Modelling a nanobody against a DUF2007 domain-containing protein

The binder covers a compact face of the target where a strand, the flanks of two helices and nearby loops meet. The middle of this face is greasy, with leucine, isoleucine and methionine side chains. Around it lie charged residues of both signs, so a binder has to fill the centre and match charges at the rim. The target is a DUF2007 domain-containing protein from Bacteroidota, and the chain used may be one domain of it. The binder is a nanobody. All structures here are models, and the verdicts come from computed interface scores, not from binding measured at the bench.

Target sequence: MEEQFVLIATAADIYEGEIIRGMLEENGIEATLINKKDSEFLIGEVEVYVPADQVGQSREILKLHDEE
Starting binder sequence: EVQLVESGGGLVQAGGFLRLSCELRGSTSSIRVSAWFRQAPGKEREFVAGMSNSARYEEFVKGRFTISRDNAKSTVYLQMSSLKPEDTAIYFCARFSFDLVELREEDAKYWGRGTQVTVSS

Predicted complex (target, then binder):
């Protein structure tokens, strides 16, 4: 099966996106950000991608950080 | 402590409309999505609508329900129109810290107690 990255979450800006990516990478998830935010109009979002086979693990990691 | 308070439920005839409100009370951490779920008797709680930067809806309510937000009042609304008997359920508001592509019941950080909506035929 080909490894694919899937969109799991969006962030309001690159700083929030980097925090999410850091949480995931600290726990061994290969996360990638795509910044689609238009800096002039502040429209759009920062997208967070993870490997398709790690979606469940990624959700649990974010949930655990949310409970802290 | 955070508290979500739903209101606006009730009994309405098919074809009618209701507006549900969900007020957030208390101090909050970062909240990205305000959402509505519903649970009919004998069924699992299901996503209805959510609001982050934009609104999203389950297919069974598109064109009939509208989610909106008043940040000054810390309140989210669900305007329901063209109501059908199958819309009968307890409606719950929820808040999520992350704008996940798929919003599941177990991912919510805060829940309200729910408000009953009953649509008679």
């Amino acid at each position: 099966m080909e490894e694919q990255f899937v969109l799991i979450a969006t962030a309001a800006d690159i700083y929030e996106g980097e925090i999410i990516r850091g949480m995931l990478e600290e726990n061994g998830i290969e996360a990638t950000l795509i910044n689609k935010k238009d800096s002039e109009f502040l429209i759009g979002e920062v997208e967070v991608y993870v490997p398709a086979d790690q979606v469940g693990q990624s959700r649990e990691i974010l949930k655990l950080h949310d409970e802290e | 402590e955070v508290q979500l308070v739903e209101s606006g439920g009730g009994l309405v005839q098919a074809g009618g409309f209701l507006r549900l409100s969900c007020e957030l009370r208390g101090s909050t951490s970062s909240i990205r999505v305000s959402a509505w779920f519903r649970q009919a008797p004998g069924k699992e709680r299901e996503f209805v609508a959510g609001m982050s930067n934009s609104a999203r809806y389950e297919e069974f309510v598109k064109g009939r329900f509208t989610i909106s937000r008043d940040n000054a009042k810390s309140t989210v609304y669900l305007q329901m129109s063209s109501l059908k008997p199958e819309d009968t359920a307890i409606y719950f508001c929820a808040r999520f810290s992350f704008d996940l592509v798929e919003l599941r019941e177990e991912d919510a950080k805060y829940w309200g107690r729910g408000t009953q909506v009953t649509v008679s035929s």

Numbering runs sequentially along each chain as shown, not by an antibody scheme. In the starting model, the third binding loop (CDR3) does most of the work. Binder Phe98 packs on target Ile20, Met23, Leu62 and Asp66. Binder Asp99 pairs backbone to backbone with target Thr10 and makes a further hydrogen bond to it, but lies close to target Glu45, which has the same charge. Binder Val101 packs on target Leu7 and Ile8, and binder Asp107 forms a salt bridge with target Arg59. Binder Arg104 also packs on Arg59, despite their like charges. From CDR1, binder Arg32 reaches target Glu16. This design is the first parent sequence.

1. The first mutant carries the replacements D99N and D107S, both in CDR3. It scores below the parent sequence, which is kept. Asn99 holds both hydrogen bonds to target Thr10 and no longer sets a negative charge near target Glu45. Ser107 only grazes target Arg59 and Lys63, where Asp107 had a salt bridge with Arg59. Binder Asn53, Phe98 and Glu102 also each lose a contact. This general thinning may outweigh the relief at position 99, but the two replacements are not separated.

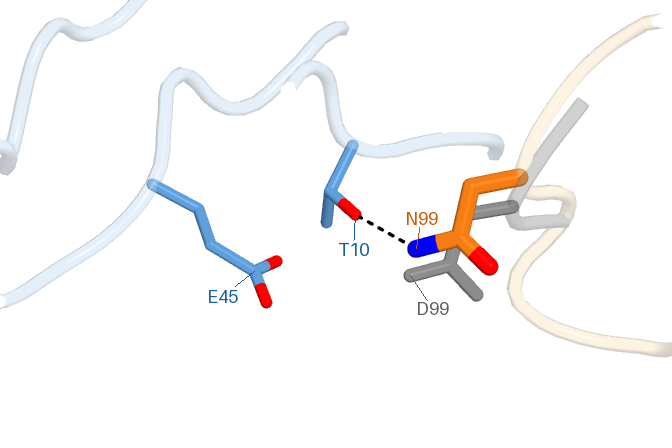
Close-up of D99N with target Thr10 and Glu45; the old side chain is gray, the new one orange and the target's residues blue. Each close-up shows one of several predicted models, with close polar atoms joined by dashes; the discussion ignores those that don't recur across predictions.

2. Four CDR3 replacements come together here: F98K, L100Y, E102S and D107N. Predicted affinity falls a long way, and the parent sequence stays. The model finds no placement of this mutant that can be trusted, so only the old contacts can be read. Phe98 sat among target Ile20, Met23 and Leu62, and Asp107 was paired with target Arg59. A likely contributor is Lys98, which would bring a charge into a greasy pocket, though the other three replacements may share the blame.

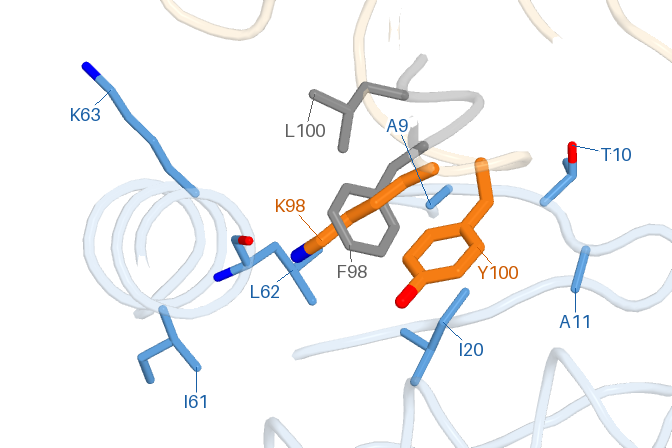
Close-up of F98K and L100Y, with the mutant laid onto the earlier design's pose, near target Ile20, Leu62 and Thr10.

3. This mutant combines S34M in CDR1 with S97I, D99N and R104L in CDR3. It is expected to be a stronger binder than the parent sequence and replaces it. Ile97 now packs on target His65 and Glu67, where Ser97 had a hydrogen bond to target Asp66. Asn99 keeps both bonds to Thr10, and Leu104 still packs on target Arg59. Residue 34 has no steady target contact before or after. The whole binder shifts: Arg95 gains a salt bridge with target Glu67, while Arg32 gives up Glu16. Removing two like-charge clashes, at 99 and 104, may help, but no single replacement can be credited.

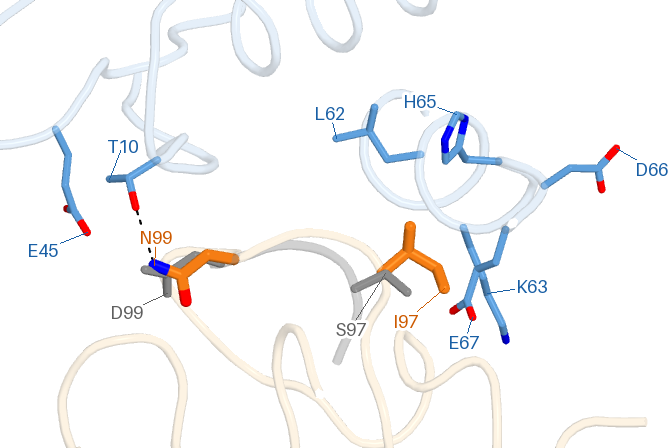
Close-up of S97I and D99N with target Thr10, Glu45, His65 and Glu67.

4. The replacements are S29R in CDR1 and F98V in CDR3. The mutant scores below the parent sequence and is set aside. Arg29 finds a new partner, packing on target Glu67, and binder Asn53 regains its hydrogen bond to target Glu45. Val98, however, touches only target Leu62, where Phe98 also covered Ile20, Met23 and His65. Binder Lys109 and Ala108 each lose a hydrogen bond to target Lys63. Valine is probably too small to fill the space left by the phenylalanine ring.

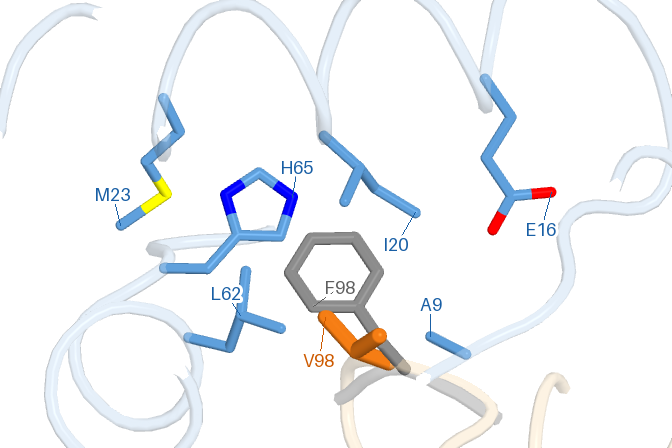
Close-up of F98V with target Ile20, Met23, Leu62 and His65.

5. Two neighbours in CDR3 change, N99G and L100F. The mutant is expected to be a much weaker binder, so the parent sequence carries on. No dependable placement emerges from the model. In the parent, Asn99 is bonded twice to target Thr10, while Leu100 lies lightly against target Ile8, Ala9 and Leu62. Glycine keeps a backbone but has no side chain to offer a further hydrogen bond, which may matter here. The part played by the larger Phe100 cannot be told apart.

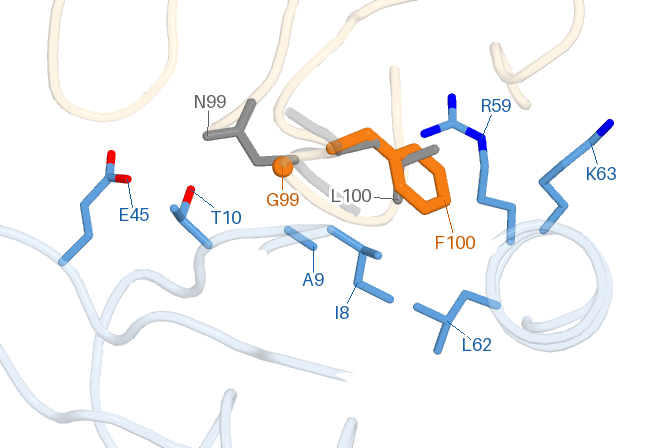
Close-up of N99G and L100F with target Ile8, Thr10 and Leu62.

6. Another adjacent CDR3 pair is replaced, E106D with D107S. Predicted affinity rises, and this mutant becomes the parent sequence. Asp106 keeps the backbone hydrogen bond to target Lys63 that Glu106 made. Ser107 gives up the salt bridge with target Arg59 and merely brushes Arg59 and Lys63. Elsewhere, binder Arg32 comes to pack on target Glu67, and Lys109 loses its hydrogen bond to the backbone of Lys63. The contacts do not readily explain the gain, since a charge pair disappears and little replaces it.

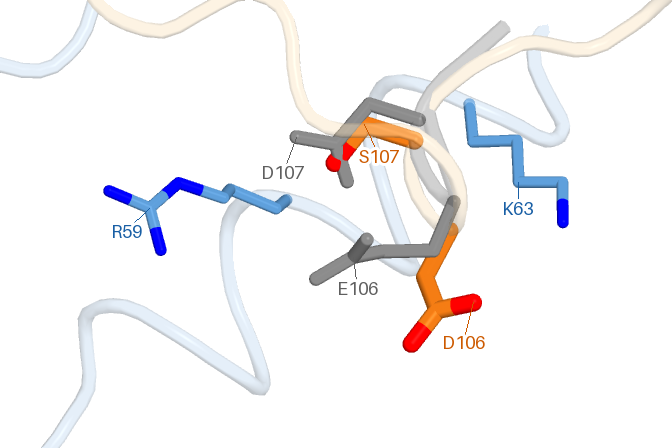
Close-up of E106D and D107S with target Arg59 and Lys63.

7. N99G is tried again, now beside D106E, both in CDR3. The score drops far below that of the parent sequence, which remains. Once more the model cannot settle the binder on the target. The parent's Asn99 holds target Thr10 through backbone and further hydrogen bonds, and its Asp106 bonds to target Lys63 through the backbone. Glu106 is only one carbon longer than aspartate and has the same charge, so the loss of the Asn99 side chain is the likelier weak point, though this pair does not prove it.

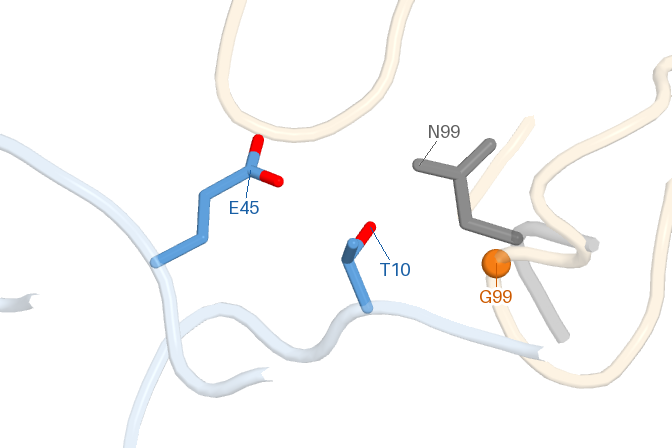
Close-up of N99G with target Thr10 and Glu45.

8. Four positions along CDR3 change: R95P, D106A, S107G and K109I. This mutant is predicted to bind far more weakly, and the parent sequence is unchanged. Its placement is too uncertain to read. In the parent, Arg95 forms a salt bridge with target Glu67, and the Lys109 side chain packs on target Lys63 and bonds to the backbone of His65. Proline and isoleucine carry no charge and cannot replace those polar contacts, a plausible reason for the fall. The shares of the four replacements stay unknown.

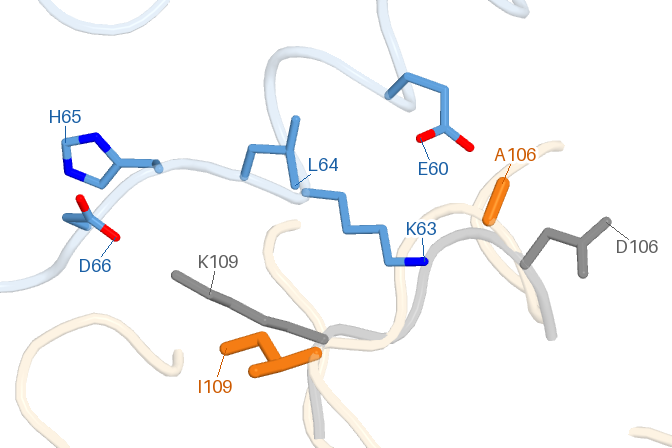
Close-up of D106A and K109I, with the mutant laid onto the earlier design's pose, near target Lys63, Leu64 and His65.

9. The CDR3 replacements are I97A, N99G, L103F and D106E. Relative to the parent sequence, which is retained, the score is far lower. The modelled interface again fails to settle. Ile97 had packed on target His65 and Glu67, and Asn99 had held Thr10, whereas Leu103 had no steady contact to lose. Cutting back the side chains at 97 and 99 removes greasy surface and hydrogen bonding together, which may be why the mutant does so poorly.

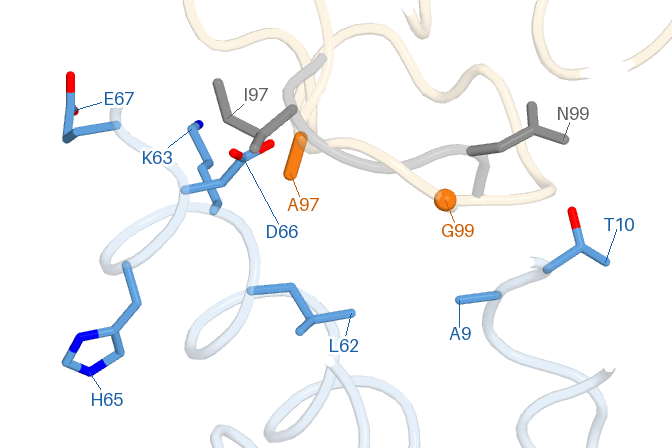
Close-up of I97A and N99G with target Thr10, Leu62, His65 and Glu67.

10. M34S in CDR1 joins I97A, D106E and S107D in CDR3. The parent sequence stands, because this mutant scores far below it. Asp107 restores the salt bridge with target Arg59, and Glu106 keeps the backbone bond to target Lys63. Ala97, though, only skims target Leu62 and no longer packs on His65 and Glu67. Binder Arg32 and Arg95 both lose their salt bridges with Glu67. Alanine probably offers too little surface to hold this corner together, though M34S changes alongside it.

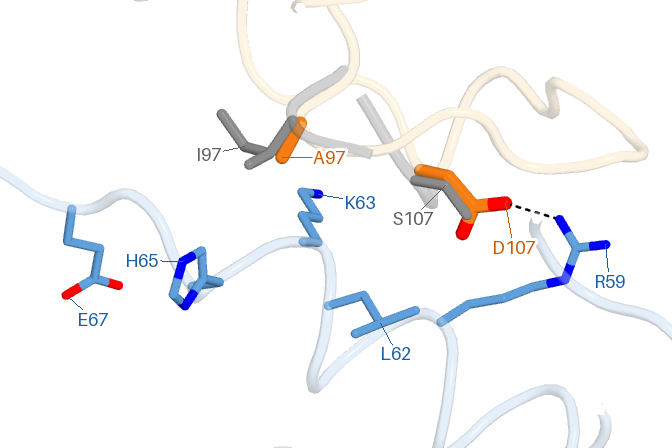
Close-up of I97A and S107D with target Arg59, Leu62, His65 and Glu67.

11. Two greasy CDR3 residues are exchanged for other greasy ones, F98L and L100M. Predicted affinity falls sharply, and the parent sequence goes on. Leu98 still packs on target Ile20 and Leu62 but leaves Met23 and His65. Met100 gains packing on target Ile8, Arg59 and Leu62. Binder Arg32 loses target Glu67, and Arg95 moves its salt bridge from Glu67 to Glu68. Leucine lacks the broad, flat ring of phenylalanine, which may leave the pocket partly empty despite the better contacts at 100.

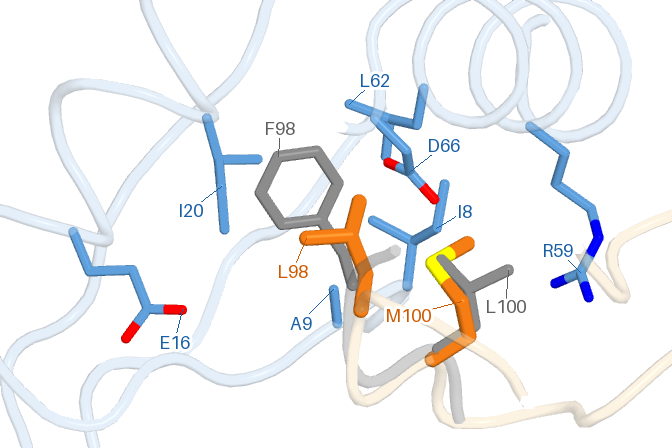
Close-up of F98L and L100M with target Ile8, Ile20, Arg59 and Leu62.

12. One replacement falls in each of CDR1 and CDR2, M34S and N53R, and two in CDR3, I97S and D106E. The mutant is expected to be a far weaker binder, so the parent sequence is kept. Arg53 makes only glancing contact with target Ala12, Gly44 and Glu45. Ser97 grazes target Leu62 and Lys63 where Ile97 had packed on His65 and Glu67. Binder Arg32 swings from Glu67 to Glu16, and Arg95 loses Glu67 as well. Serine is small and polar, so it probably cannot supply the packing of isoleucine.

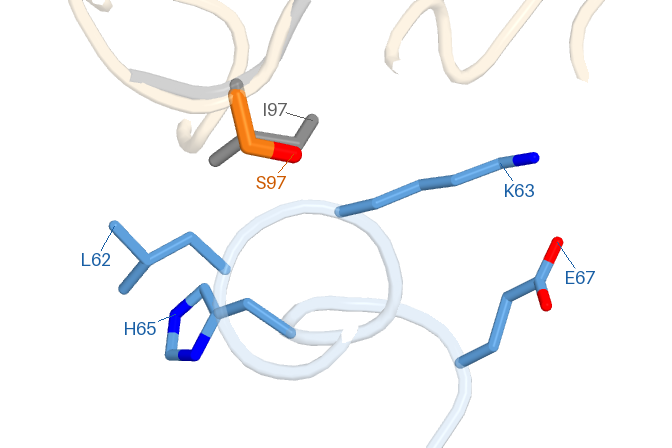
Close-up of I97S with target Leu62, Lys63, His65 and Glu67.

13. S29T in CDR1 is combined with N99L, D106E and S107A in CDR3. Far below the parent sequence is where this mutant scores, and it goes no further. Leu99 keeps the backbone pairing with target Thr10 but loses the further hydrogen bond, as expected of a side chain with no polar group. Thr29 also loses the hydrogen bond that Ser29 made to target Glu67. Ala107 touches only Lys63, and lightly. The loss at 99 fits the result, but so might the loss at 29.

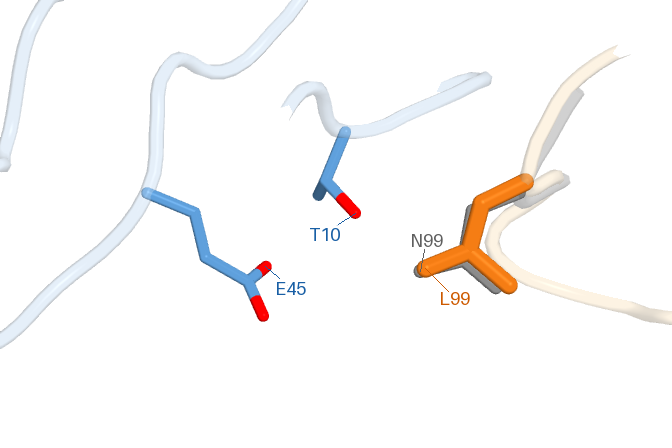
Close-up of N99L with target Thr10 and Glu45.

14. The replacements are R32S in CDR1 and N99Y in CDR3. A steep fall in predicted affinity follows, leaving the parent sequence in place. The model offers no trustworthy interface. Arg32 had packed on target Glu67 and formed a salt bridge with it, and serine has no charge with which to do so. Tyr99 can still hydrogen bond but is much bulkier than asparagine, and may not fit beside target Thr10. Either change could be responsible.

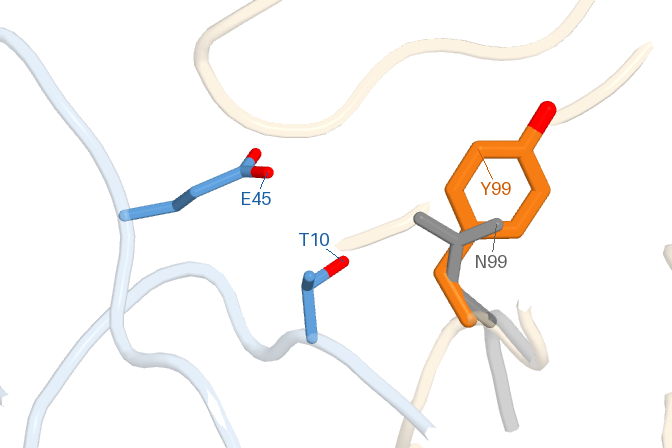
Close-up of N99Y with target Thr10 and Glu45.

15. R32K in CDR1 is paired with L104Y in CDR3. The mutant scores below the parent sequence, which is not replaced. Lys32 keeps the positive charge yet only grazes target Glu67, without the salt bridge that Arg32 made. Tyr104 packs on target Arg59 much as Leu104 did, but binder Glu102 loses its salt bridge with that arginine. The weakened hold on Glu67 and Arg59 probably explains the lower score, with no way to divide it between the two replacements.

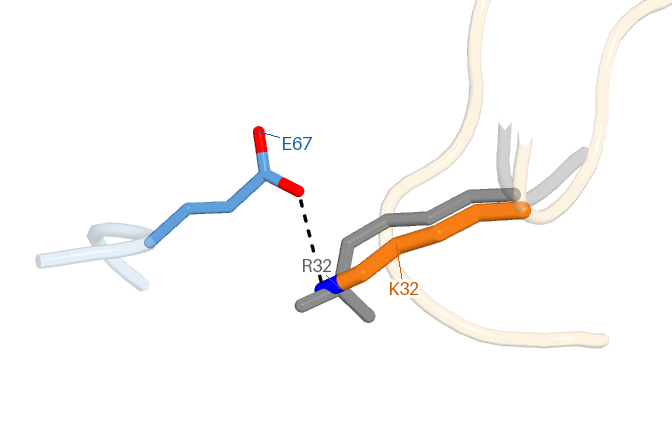
Close-up of R32K with target Glu67.

16. E58A in CDR2 is tried with D106E in CDR3. This mutant scores above the parent sequence and takes its place. Residue 58 has no steady target contact as glutamate or as alanine. Glu106 makes the same backbone hydrogen bond to target Lys63 as Asp106, which is unsurprising because the side chain is not the part involved. The listed contacts therefore do not explain the gain, and the pair has to be credited jointly.

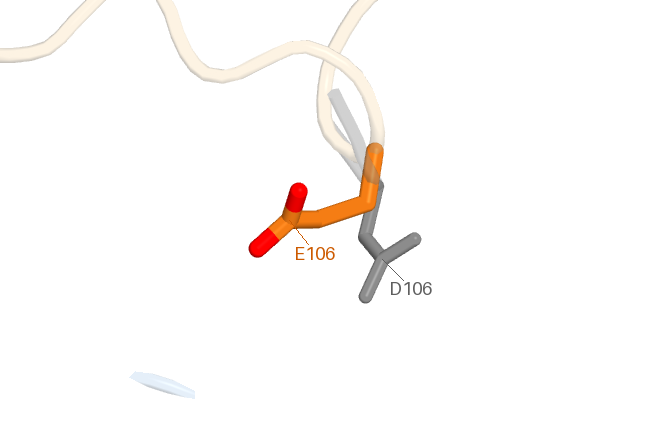
Close-up of D106E, where no target residue is close enough to be drawn.

17. I31L and M34S in CDR1 accompany I97S and S107D in CDR3. The outcome is a much weaker predicted binder, and the parent sequence holds. Asp107 again forms a salt bridge with target Arg59, and binder Lys109 gains one with target Asp66. Against that, Ser97 only brushes target Leu62, Lys63 and His65, binder Ser29 and Arg95 let go of Glu67, and Arg32 turns to Glu16. The added charge pairs seem not to make up for the lost packing at 97, though the CDR1 changes may also count.

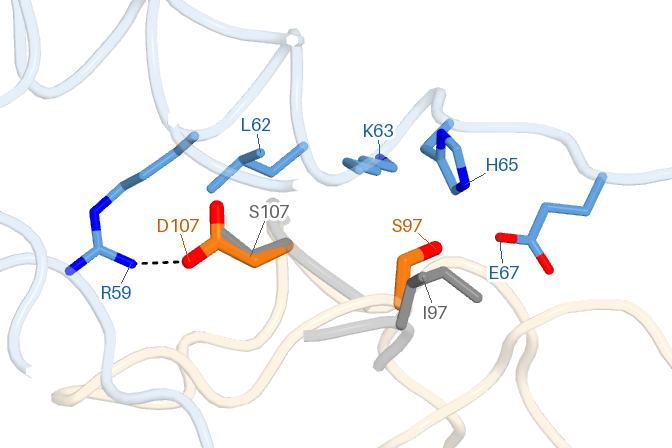
Close-up of I97S and S107D with target Arg59, Leu62, His65 and Glu67.

18. The CDR3 replacements L104G and S107A are made together. Predicted affinity falls, and the parent sequence remains in use. Gly104 has no steady contact where Leu104 packed on target Arg59. Ala107 only touches target Lys63. Binder Glu106 gains a salt bridge with Arg59, but Ser29 loses its hydrogen bond to Glu67, and Leu100 loses its packing on Leu62. With no side chain, glycine leaves Arg59 less covered, a probable part of the loss.

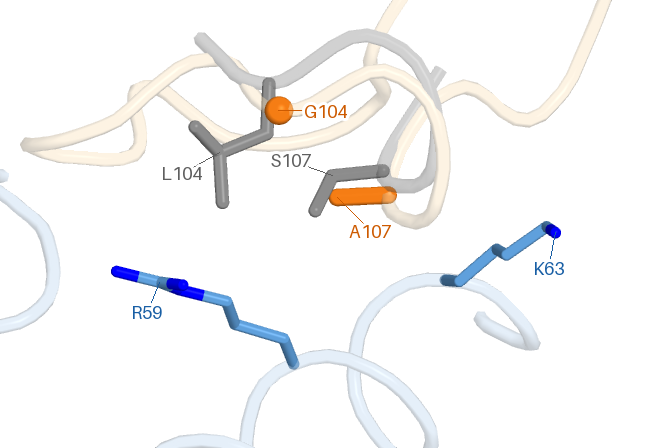
Close-up of L104G and S107A with target Arg59 and Lys63.

19. T28I in CDR1 is made with L100G, A108T and K109R in CDR3. The mutant scores far below the parent sequence and is not adopted. No reliable placement is modelled. In the parent, Leu100 packs on target Leu62, and the Lys109 side chain packs on target Lys63 and Leu64 and bonds to the backbone of His65. Arg109 keeps the charge, so the missing leucine side chain at 100 may be the more serious loss, but the combination leaves this open.

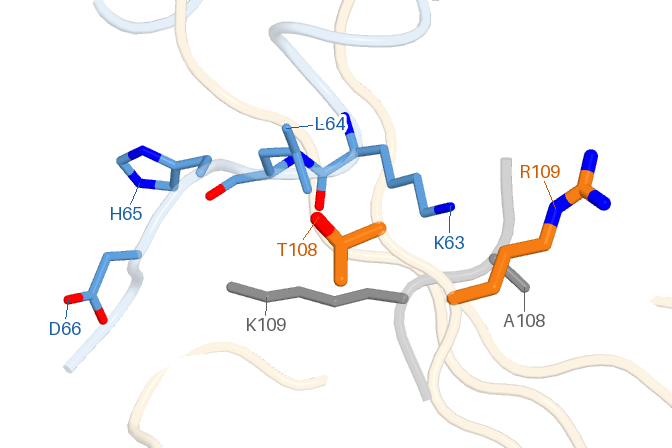
Close-up of A108T and K109R, with the mutant laid onto the earlier design's pose, near target Lys63, Leu64 and His65.

The best design is therefore mutant 16. It differs from the starting binder by S34M, E58A, S97I, D99N, R104L and D107S, with position 106 back to its original glutamate. It scores far above the start, and its modelled interface is confident.

Final binder sequence: EVQLVESGGGLVQAGGFLRLSCELRGSTSSIRVMAWFRQAPGKEREFVAGMSNSARYAEFVKGRFTISRDNAKSTVYLQMSSLKPEDTAIYFCARFIFNLVELLEESAKYWGRGTQVTVSS

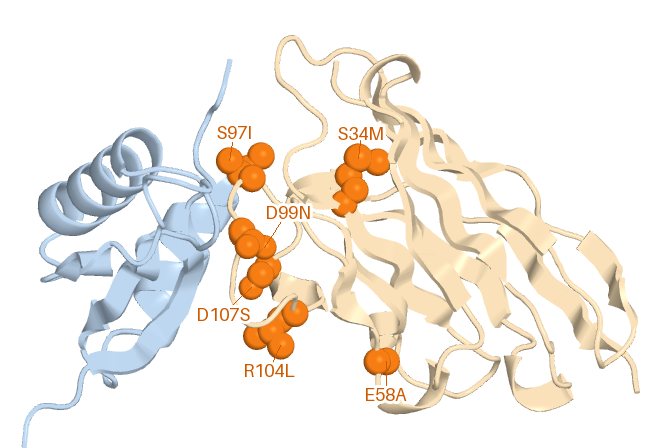
The whole final complex, with the target pale blue, the binder pale orange and the side chains that differ from the start shown as orange spheres.

What this target wants, as far as the predictions go, is a CDR3 that fills the greasy centre and an arginine-rich rim that meets its acidic end. At 98 they favor phenylalanine, against target Ile20, Met23, Leu62 and His65; lysine, valine and leucine all appear in weaker mutants. At 99 they favor asparagine, bonded to target Thr10. Glycine, leucine and tyrosine all accompany large losses, while the original aspartate makes the same bonds but sits near Glu45.

At 97, isoleucine is favored for packing on target His65 and Glu67. Returning to serine or cutting to alanine goes with large losses, though always in company. At 100, leucine is the safest choice, since tyrosine, phenylalanine, methionine and glycine all occur in far weaker mutants. At 104, leucine suits target Arg59 better than glycine or tyrosine appear to, and it avoids the like charge of the original arginine.

At the rim, the predictions favor arginine at 32 and 95, both paired with target Glu67, and lysine at 109, though the evidence for 95 and 109 comes only from crowded combinations. Position 106 tolerates aspartate or glutamate, because its backbone makes the contact. A salt bridge from 107 to Arg59 looks dispensable: the best design has serine there, and restoring aspartate does not rescue mutants that lose Ile97. The things to avoid are a charge or a small side chain at 98, a lost side chain at 99, and trading central packing for extra charge pairs at the edge.